Shaping a minibinder against 3-oxoacyl-[acyl-carrier-protein] reductase

We start with a 66-residue, four-helix minibinder, set against 3-oxoacyl-[acyl-carrier-protein] reductase from Bacillota.

The target: MDFQNKVVLITGGSRGIGNEITRQFAFKGAVVIFTYSKSQDEATRLEAELCEKGCVCESILLDVTNHNKCMEAIEYITKKYKKIDVLINNAGVTDDSFLMFMDEMSWDSVINTNLKGTYNCSKAVIPSMLSEKEGVIINISSVSGQLGGSGQTNYSASKAGVIGFTKALSRELARKKIRVNSVAPGYIATDMLNKVPEKIKHGFKDKISVGRFGEAAEVAKVVLFLASDEASYIHGQVINVDGGIV

The starting design: MSKWEKQLLYLKKYYSKEERKELIEELIMRGVPDDELAELRKIMGAPPDEDMDKVYDLILKFIEED

A model of the two together, with the target as the first chain:
Amino acid sequence: MDFQNKVVLITGGSRGIGNEITRQFAFKGAVVIFTYSKSQDEATRLEAELCEKGCVCESILLDVTNHNKCMEAIEYITKKYKKIDVLINNAGVTDDSFLMFMDEMSWDSVINTNLKGTYNCSKAVIPSMLSEKEGVIINISSVSGQLGGSGQTNYSASKAGVIGFTKALSRELARKKIRVNSVAPGYIATDMLNKVPEKIKHGFKDKISVGRFGEAAEVAKVVLFLASDEASYIHGQVINVDGGIV
Amino acid sequence: MSKWEKQLLYLKKYYSKEERKELIEELIMRGVPDDELAELRKIMGAPPDEDMDKVYDLILKFIEED
């Protein structure tokens, strides 16, 4: 599969899973626009690296909680690149604590970034996709939205909300050749996991059917498949990439 | 009193030793932000640059005591 002549927008595309998704679309020939809110150095490095390799790539500073800025960003992209074929809603945050100690700011921040941000960017791209009579929206959820996690009532609620949003929007847009799906990653090896004691990591690996954490590339490959024409009959689905933990 | 300190005391008040270990490991497994790591080191009486493995051992010792 390739993405020649496709314009792909990835929110939160400078680090982690988003960085890998950005890279894989670019290497498949897409015009890739990715957003960052706080990771300017990582965004600049990724953009420079991909441009040096002959990819077409642009970073945009965007806080997805800001509805009007999401509208402005999509308008800028469609004026410059003429369309958006694929939206990847990946921007997200965590702020874990037991519910008894979770203040309202922590709750609101996680809900607004993970769930409202998905709404903001999806709402902003839909007129362009309707005009083109095709499009793909892929929302990055989490197994935490399906299983729940102690200390993650805000995160789990936001990611479960993304699943409901995916299914509802898919029913609205399927007849317009716009596919809407979610990917739910399990435990993915990241820089954050490097700080976790090895004995804790061993205990969690035992809960995963394949006995290991996944890699960001394993998630990104599924995202690219769902974005491709090979997934033409997949609408409103949540695809777990979790090594069998759910 | 900090959020981490409140959470550790909450575990000691309401949960068995086995339950405390399970719940705290779940929070730690997702990664602790750097500012919260600094707070945990202070709560445990550890140096500001203490290795997280040692900080975790101190946390476990704390929650295993009455």

All structures and binding effects here are predicted rather than measured, and they could be mistaken.

The binder's first helix lies along a target loop bearing Phe98, Met100 and Phe101. From its second helix, Met29 reaches toward the target's Tyr187, Ile200 and Phe204, while Arg30 pairs with the target's Asp96. The last two helices meet the target between Lys195 and Ile200. Each design adds mutations to the running best, initially this starting design.

1. My read on Glu25Val + Leu37Trp is a probable gain in affinity. Val25 rests on the target's Ile200, as the glutamate did. Leu37 had no steady contact, whereas Trp37 lies against the target's Pro197 and hydrogen-bonds to the backbone of its Lys195. An indole offers both a flat face and a donor, so it is the likelier contributor, though neither mutation is tested alone. Both carry forward.

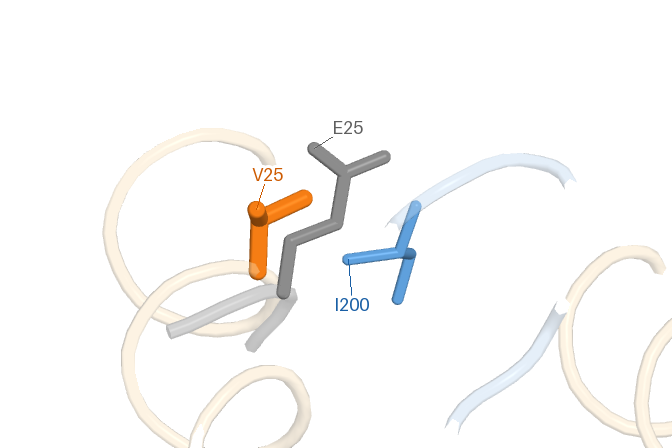
Glu25Val beside Ile200, with the old side chain in gray, the new one in orange and target residues in blue. These views use one predicted model apiece and draw its polar contacts as dashes; some don't hold up in repeat predictions, and the text doesn't count them.

2. For Leu11Ser + Met29Leu, the computed verdict is strongly detrimental. Leu29 keeps the target's Phe204 but trades Tyr187, Ile200 and Phe213 for Leu193 and Lys201. Ser11 still reaches the target's Phe98, and now Phe101, but with little nonpolar surface. The binder shifts, and its Gln7 and Tyr10 come off Phe98. Either mutation could be responsible.

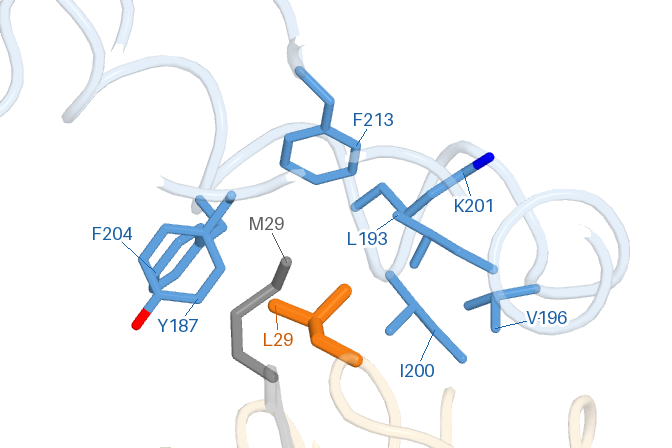
Met29Leu among the target's Tyr187, Leu193, Ile200, Lys201, Phe204 and Phe213.

3. With Tyr10Val + Leu23Tyr + Val32Asn + Met52Asn, the complex is expected to form far less readily. No reliable placement of the binder emerges, so we have only the old contacts. Tyr10 covered the target's Phe98, Met100 and Phe101, and Leu23 also met Phe98. Shrinking one while enlarging the other may spoil that fit.

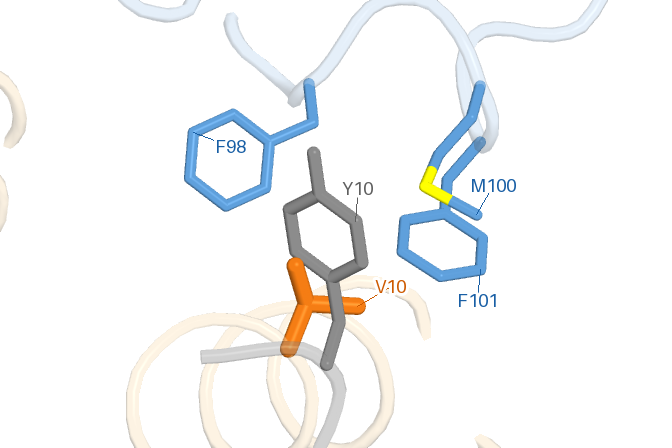
Tyr10Val with the target's Phe98, Met100 and Phe101.

4. Compared with the running best, the binder carrying Lys3Ser + Met29Val shows a predicted loss of affinity. Ser3 gives up the lysine's contact with the target's Ser97. Val29 holds on to the target's Tyr187, Ile200 and Phe204 but falls short of Phe213. Leucine misses that residue too, suggesting that methionine's unbranched reach is useful here.

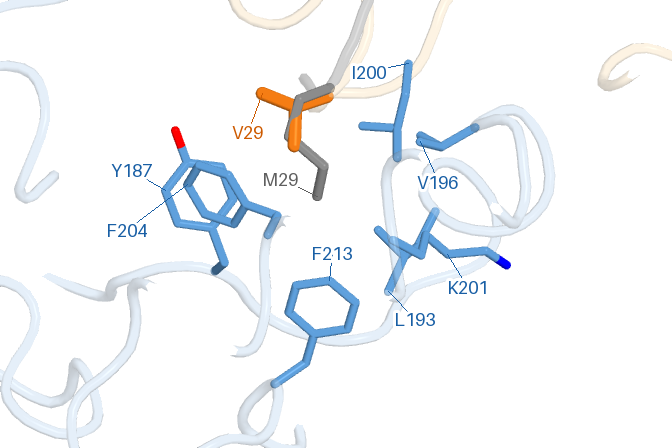
Met29Val with the target's Tyr187, Ile200, Phe204 and Phe213.

5. In the Lys6Leu + Leu11His + Val32Ile + Glu36His variant, the modelled interaction is greatly weakened. Leu6 and His11 keep their target partners, Phe101 and Phe98, and His36 removes a negative charge near the target's Asp95. Yet the binder's Ile28, Met29 and Trp37 all lose contacts. A polar histidine may suit Phe98 poorly, but the contacts don't single out a cause.

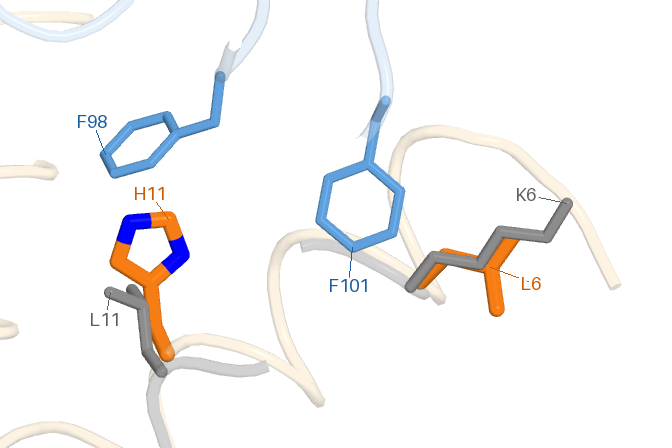
Lys6Leu and Leu11His with the target's Phe98 and Phe101.

6. I read Lys6Glu + Gln7Met + Leu23Ile + Arg30Ile as a probable large loss in affinity. The binder finds no dependable position. Gln7 was hydrogen-bonded to the backbone of the target's Phe98, and Arg30 to the target's Gln152 and Ser150 backbone. Methionine and isoleucine side chains cannot make such bonds, though we can't divide the blame among these mutations.

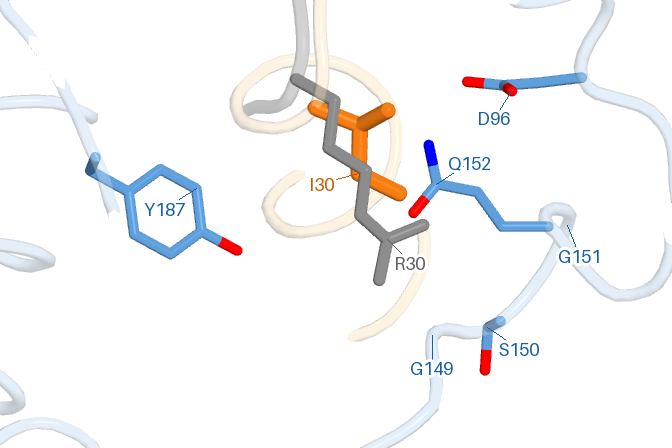
Arg30Ile near the target's Asp96, Gly149, Ser150 and Gln152.

7. The computed verdict on Gln7Arg + Leu27Phe is detrimental. Arg7 bonds to the backbone of the target's Asp96 instead of Phe98, and leaves Ser97 and Phe101. Phe27 exchanges the target's Ser97 for Asp96, while the binder's Leu23 loses touch with Phe98. The larger side chains may be crowding this loop.

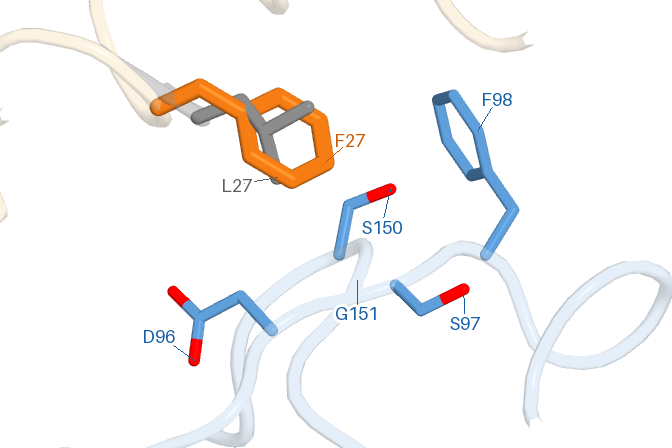
Leu27Phe with the target's Asp96, Ser97, Phe98 and Gly151.

8. If the binder takes on Arg30Ser + Val32Ala, the complex is predicted to form less readily. Ser30 hydrogen-bonds to the target's Asp96 but gives up arginine's contacts with Gly149, Ser150 and Gln152. Ala32, like valine, only grazes the target's Lys195. The cost could lie at either position, including lost packing within the binder.

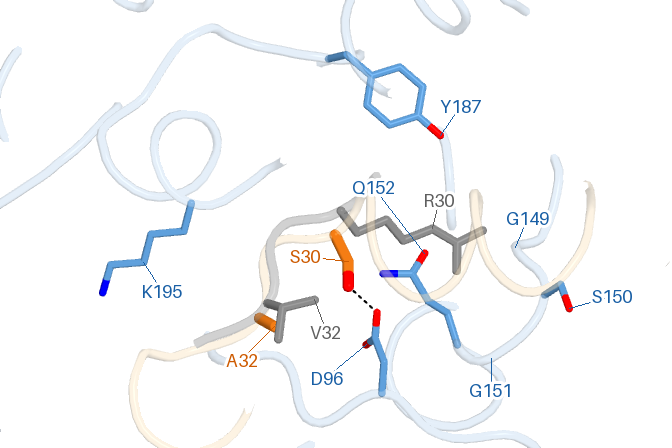
Arg30Ser and Val32Ala near the target's Asp96, Ser150, Gln152 and Lys195.

9. Relative to the running best, Glu18Lys + Arg30Gly shows a predicted gain in affinity. Position 18 has no steady target contact either way. Gly30 sheds arginine's hydrogen bonds and merely brushes the target's Asp96, Gln152 and Met192, while the binder's Leu27 picks up Asp96. Evidently those bonds are dispensable. Having no side chain may ease the fit, but the serine design also gains that Leu27 contact, so the contacts don't explain the improvement. Both mutations carry forward.

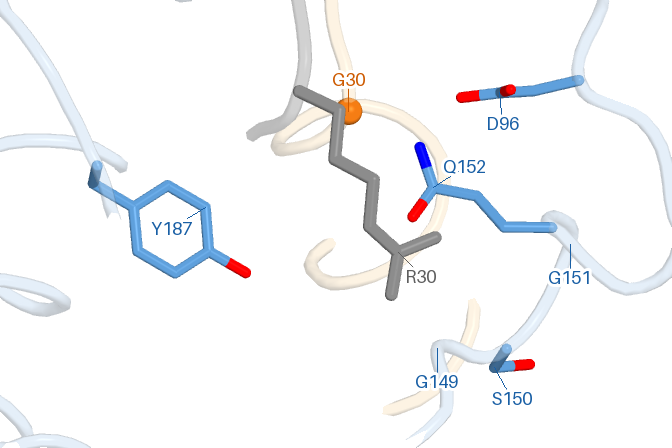
Arg30Gly near the target's Asp96, Gly149, Ser150 and Gln152.

10. With Tyr10His + Leu27Phe, the modelled interaction is weakened. His10 retains the target's Phe101 but loses Phe98 and Met100, as might be expected of a smaller, more polar ring. Phe27 adds the target's Gly151, yet the binder's Leu23 again comes off Phe98. That recurrence suggests phenylalanine at 27 gets in its neighbor's way.

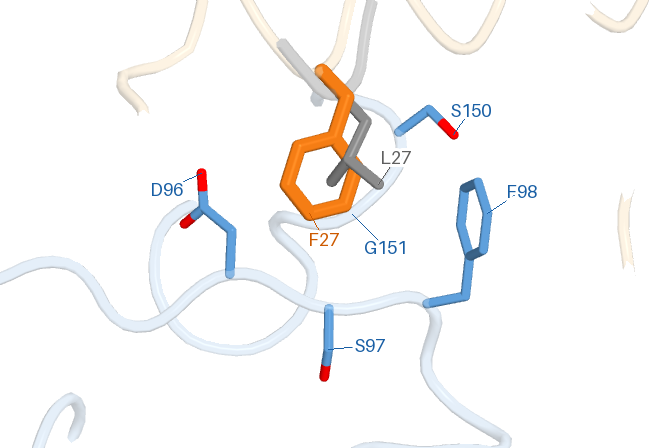
Leu27Phe beside the target's Asp96, Ser97, Phe98 and Gly151.

11. My read on Lys6Tyr + Gln7Tyr is a likely loss in affinity. Tyr6 sits on the target's Phe101 as lysine did. Tyr7 keeps glutamine's packing partners and hydrogen-bonds to the target's Ser97 and Asp96 backbone, but the bond to the Phe98 backbone disappears. As with arginine here, new bonds may not make up for that particular one.

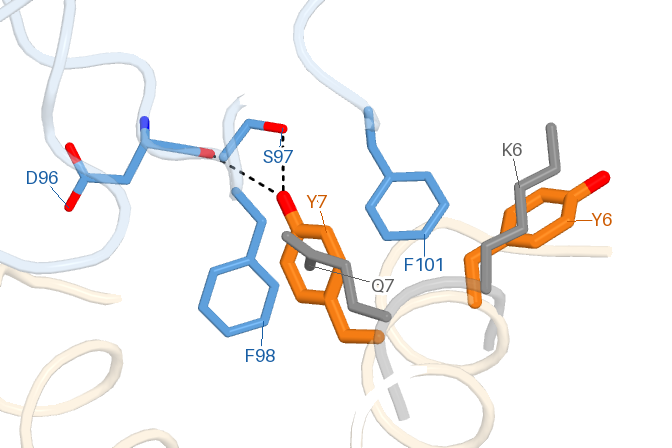
Gln7Tyr and Lys6Tyr with the target's Asp96, Ser97, Phe98 and Phe101.

12. For Gln7Arg + Met29Tyr, the computed verdict is severely detrimental. No trustworthy arrangement of the complex appears. Arg7 was compatible with a bound structure in design 7, so suspicion leans toward Tyr29. A rigid ring may not fit where methionine threads among the target's Tyr187, Ile200, Phe204 and Phe213.

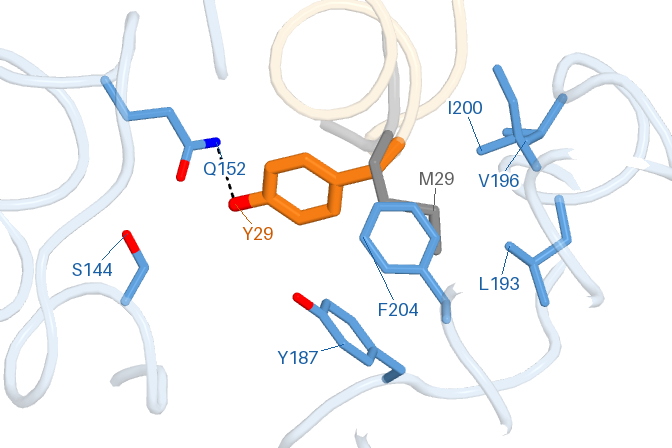
Met29Tyr among the target's Tyr187, Leu193, Ile200 and Phe204.

13. With Asp34Glu + Asp53Arg, the complex is expected to form less readily. Glu34 keeps the charge but loses the salt bridge to the target's Lys195. Asp53 was accepting hydrogen bonds from the backbone of the target's Glu198 and Lys199, at the start of a helix. Arginine's side chain cannot do that, and it lies along Lys195 to Pro197 instead. The binder's Trp37 also loses its hydrogen bond and its contact with Pro197.

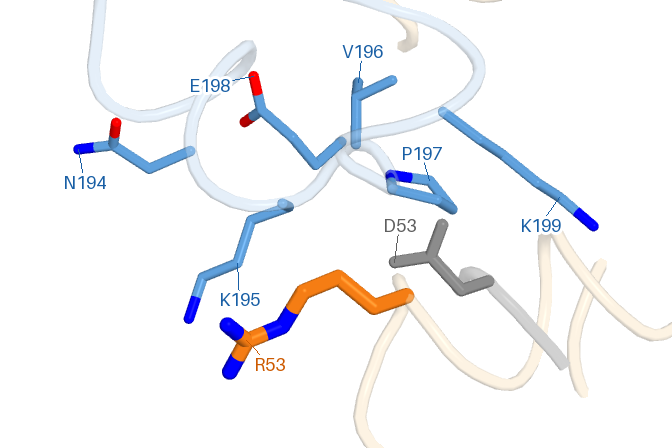
Asp53Arg along the target's Lys195, Val196, Pro197, Glu198 and Lys199.

14. Against the running best, the binder carrying Tyr10Gln + Leu23Gly shows a large predicted loss of affinity. Gln10 keeps the target's Met100 and Phe101 but not Phe98. Gly23 scarcely reaches Phe98, and the binder's Gln7 stops packing against it. Uncovering that ring from several sides is a plausible cause, and glycine may also loosen the second helix.

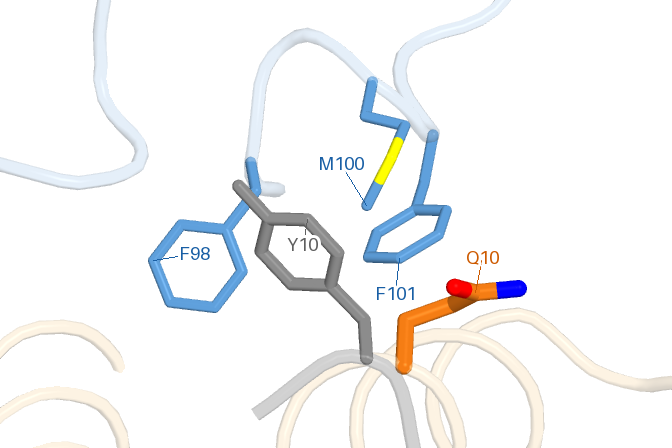
Tyr10Gln with the target's Phe98, Met100 and Phe101.

15. In the Gln7Phe + Tyr10Met + Glu26Gln + Val32Tyr variant, the modelled interaction is much weaker. There is no credible placement to inspect. Phenylalanine cannot make Gln7's hydrogen bond to the target's Phe98, and methionine lacks Tyr10's broad ring. Both could matter, as could the mutations at 26 and 32.

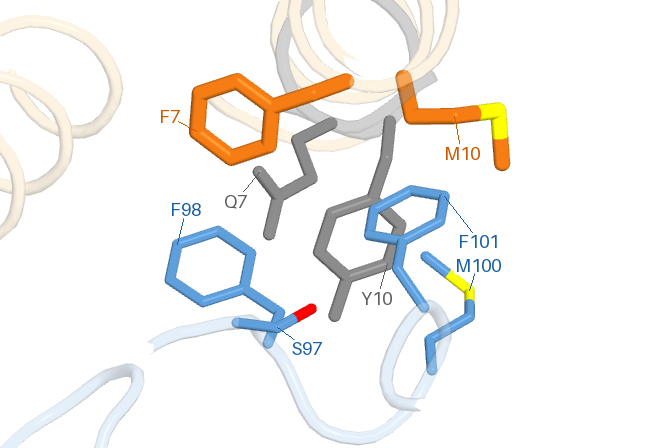
Gln7Phe and Tyr10Met with the target's Ser97, Phe98, Met100 and Phe101.

16. I take Gly30Pro + Asp53Gln as a probable large loss in affinity. Pro30 skims the same target residues as glycine, but proline can distort a helix. Gln53 keeps the target's Pro197 while losing the backbone bonds to Glu198 and Lys199, and the binder's Trp37 loses its hydrogen bond again. Together with design 13, this suggests that a short, charged acceptor suits position 53.

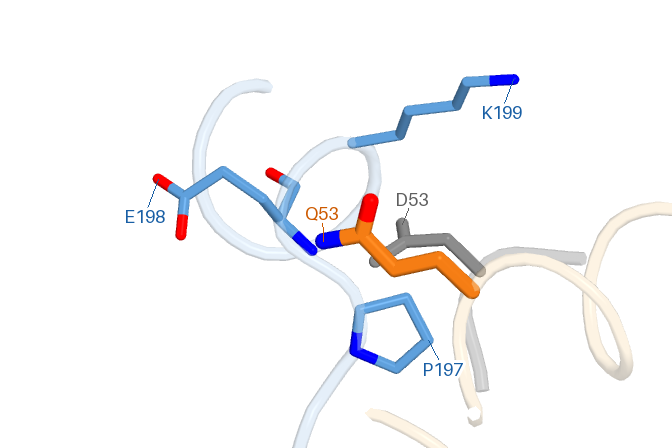
Asp53Gln with the target's Pro197, Glu198 and Lys199.

17. The computed verdict on Tyr10Trp + Tyr15Phe + Val25Asp + Lys54Glu is beneficial. Trp10 spans the target's Phe98, Met100 and Phe101, as tyrosine did, but with a broader ring. Positions 15 and 54 have no steady target contact before or after. Asp25 eases off the target's Ile200, and the binder's Glu26 gains Gly149. Tryptophan is an appealing explanation, though nothing isolates it. All four mutations are kept.

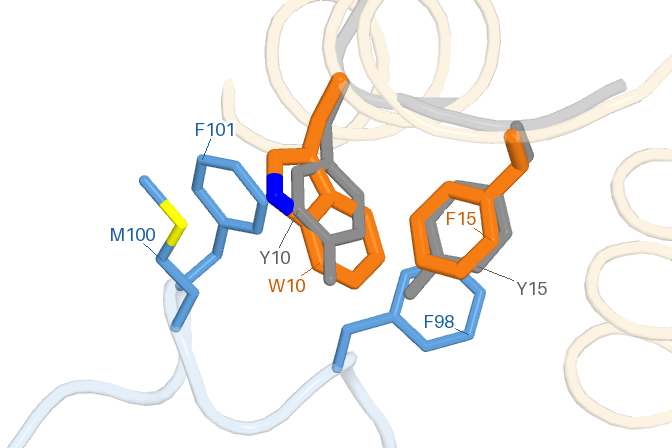
Tyr10Trp and Tyr15Phe, shown with the target's Phe98, Met100 and Phe101.

Design 17 is the best overall, with a confidently modelled interface and predicted binding far better than at the start. It differs from the starting design by Tyr10Trp + Tyr15Phe + Glu18Lys + Glu25Asp + Arg30Gly + Leu37Trp + Lys54Glu.

The final design: MSKWEKQLLWLKKYFSKKERKELIDELIMGGVPDDEWAELRKIMGAPPDEDMDEVYDLILKFIEED

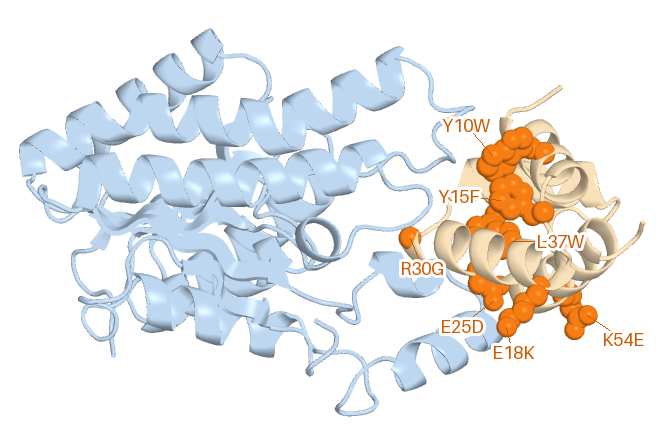
The whole final complex, with the target in pale blue, the binder in pale orange and side chains that differ from the start as orange spheres.

So what does this target want? Mutations always come in groups here, so these preferences are inferences. Over the target's Phe98, Met100 and Phe101, the predictions favor a large aromatic at binder position 10, leucines at 11, 23 and 27, and Gln7 bonded to the Phe98 backbone. Among the target's Tyr187, Ile200, Phe204 and Phe213, they favor a long, flexible methionine at 29. Glycine does well next door at 30, while position 25 tolerates either valine or aspartate.

Along the target's Lys195 to Lys199, the predictions favor Trp37 against Pro197 and Asp53 accepting backbone hydrogen bonds. The binder's Asp34 and Asp57 pair with the two lysines, though Asp57 is never varied.

The designs predicted to fare worse tell us what to avoid: smaller side chains at 10, polar ones at 11, replacements for Gln7 or Leu23, phenylalanine at 27, branched or aromatic residues at 29, proline at 30, and longer side chains at 53.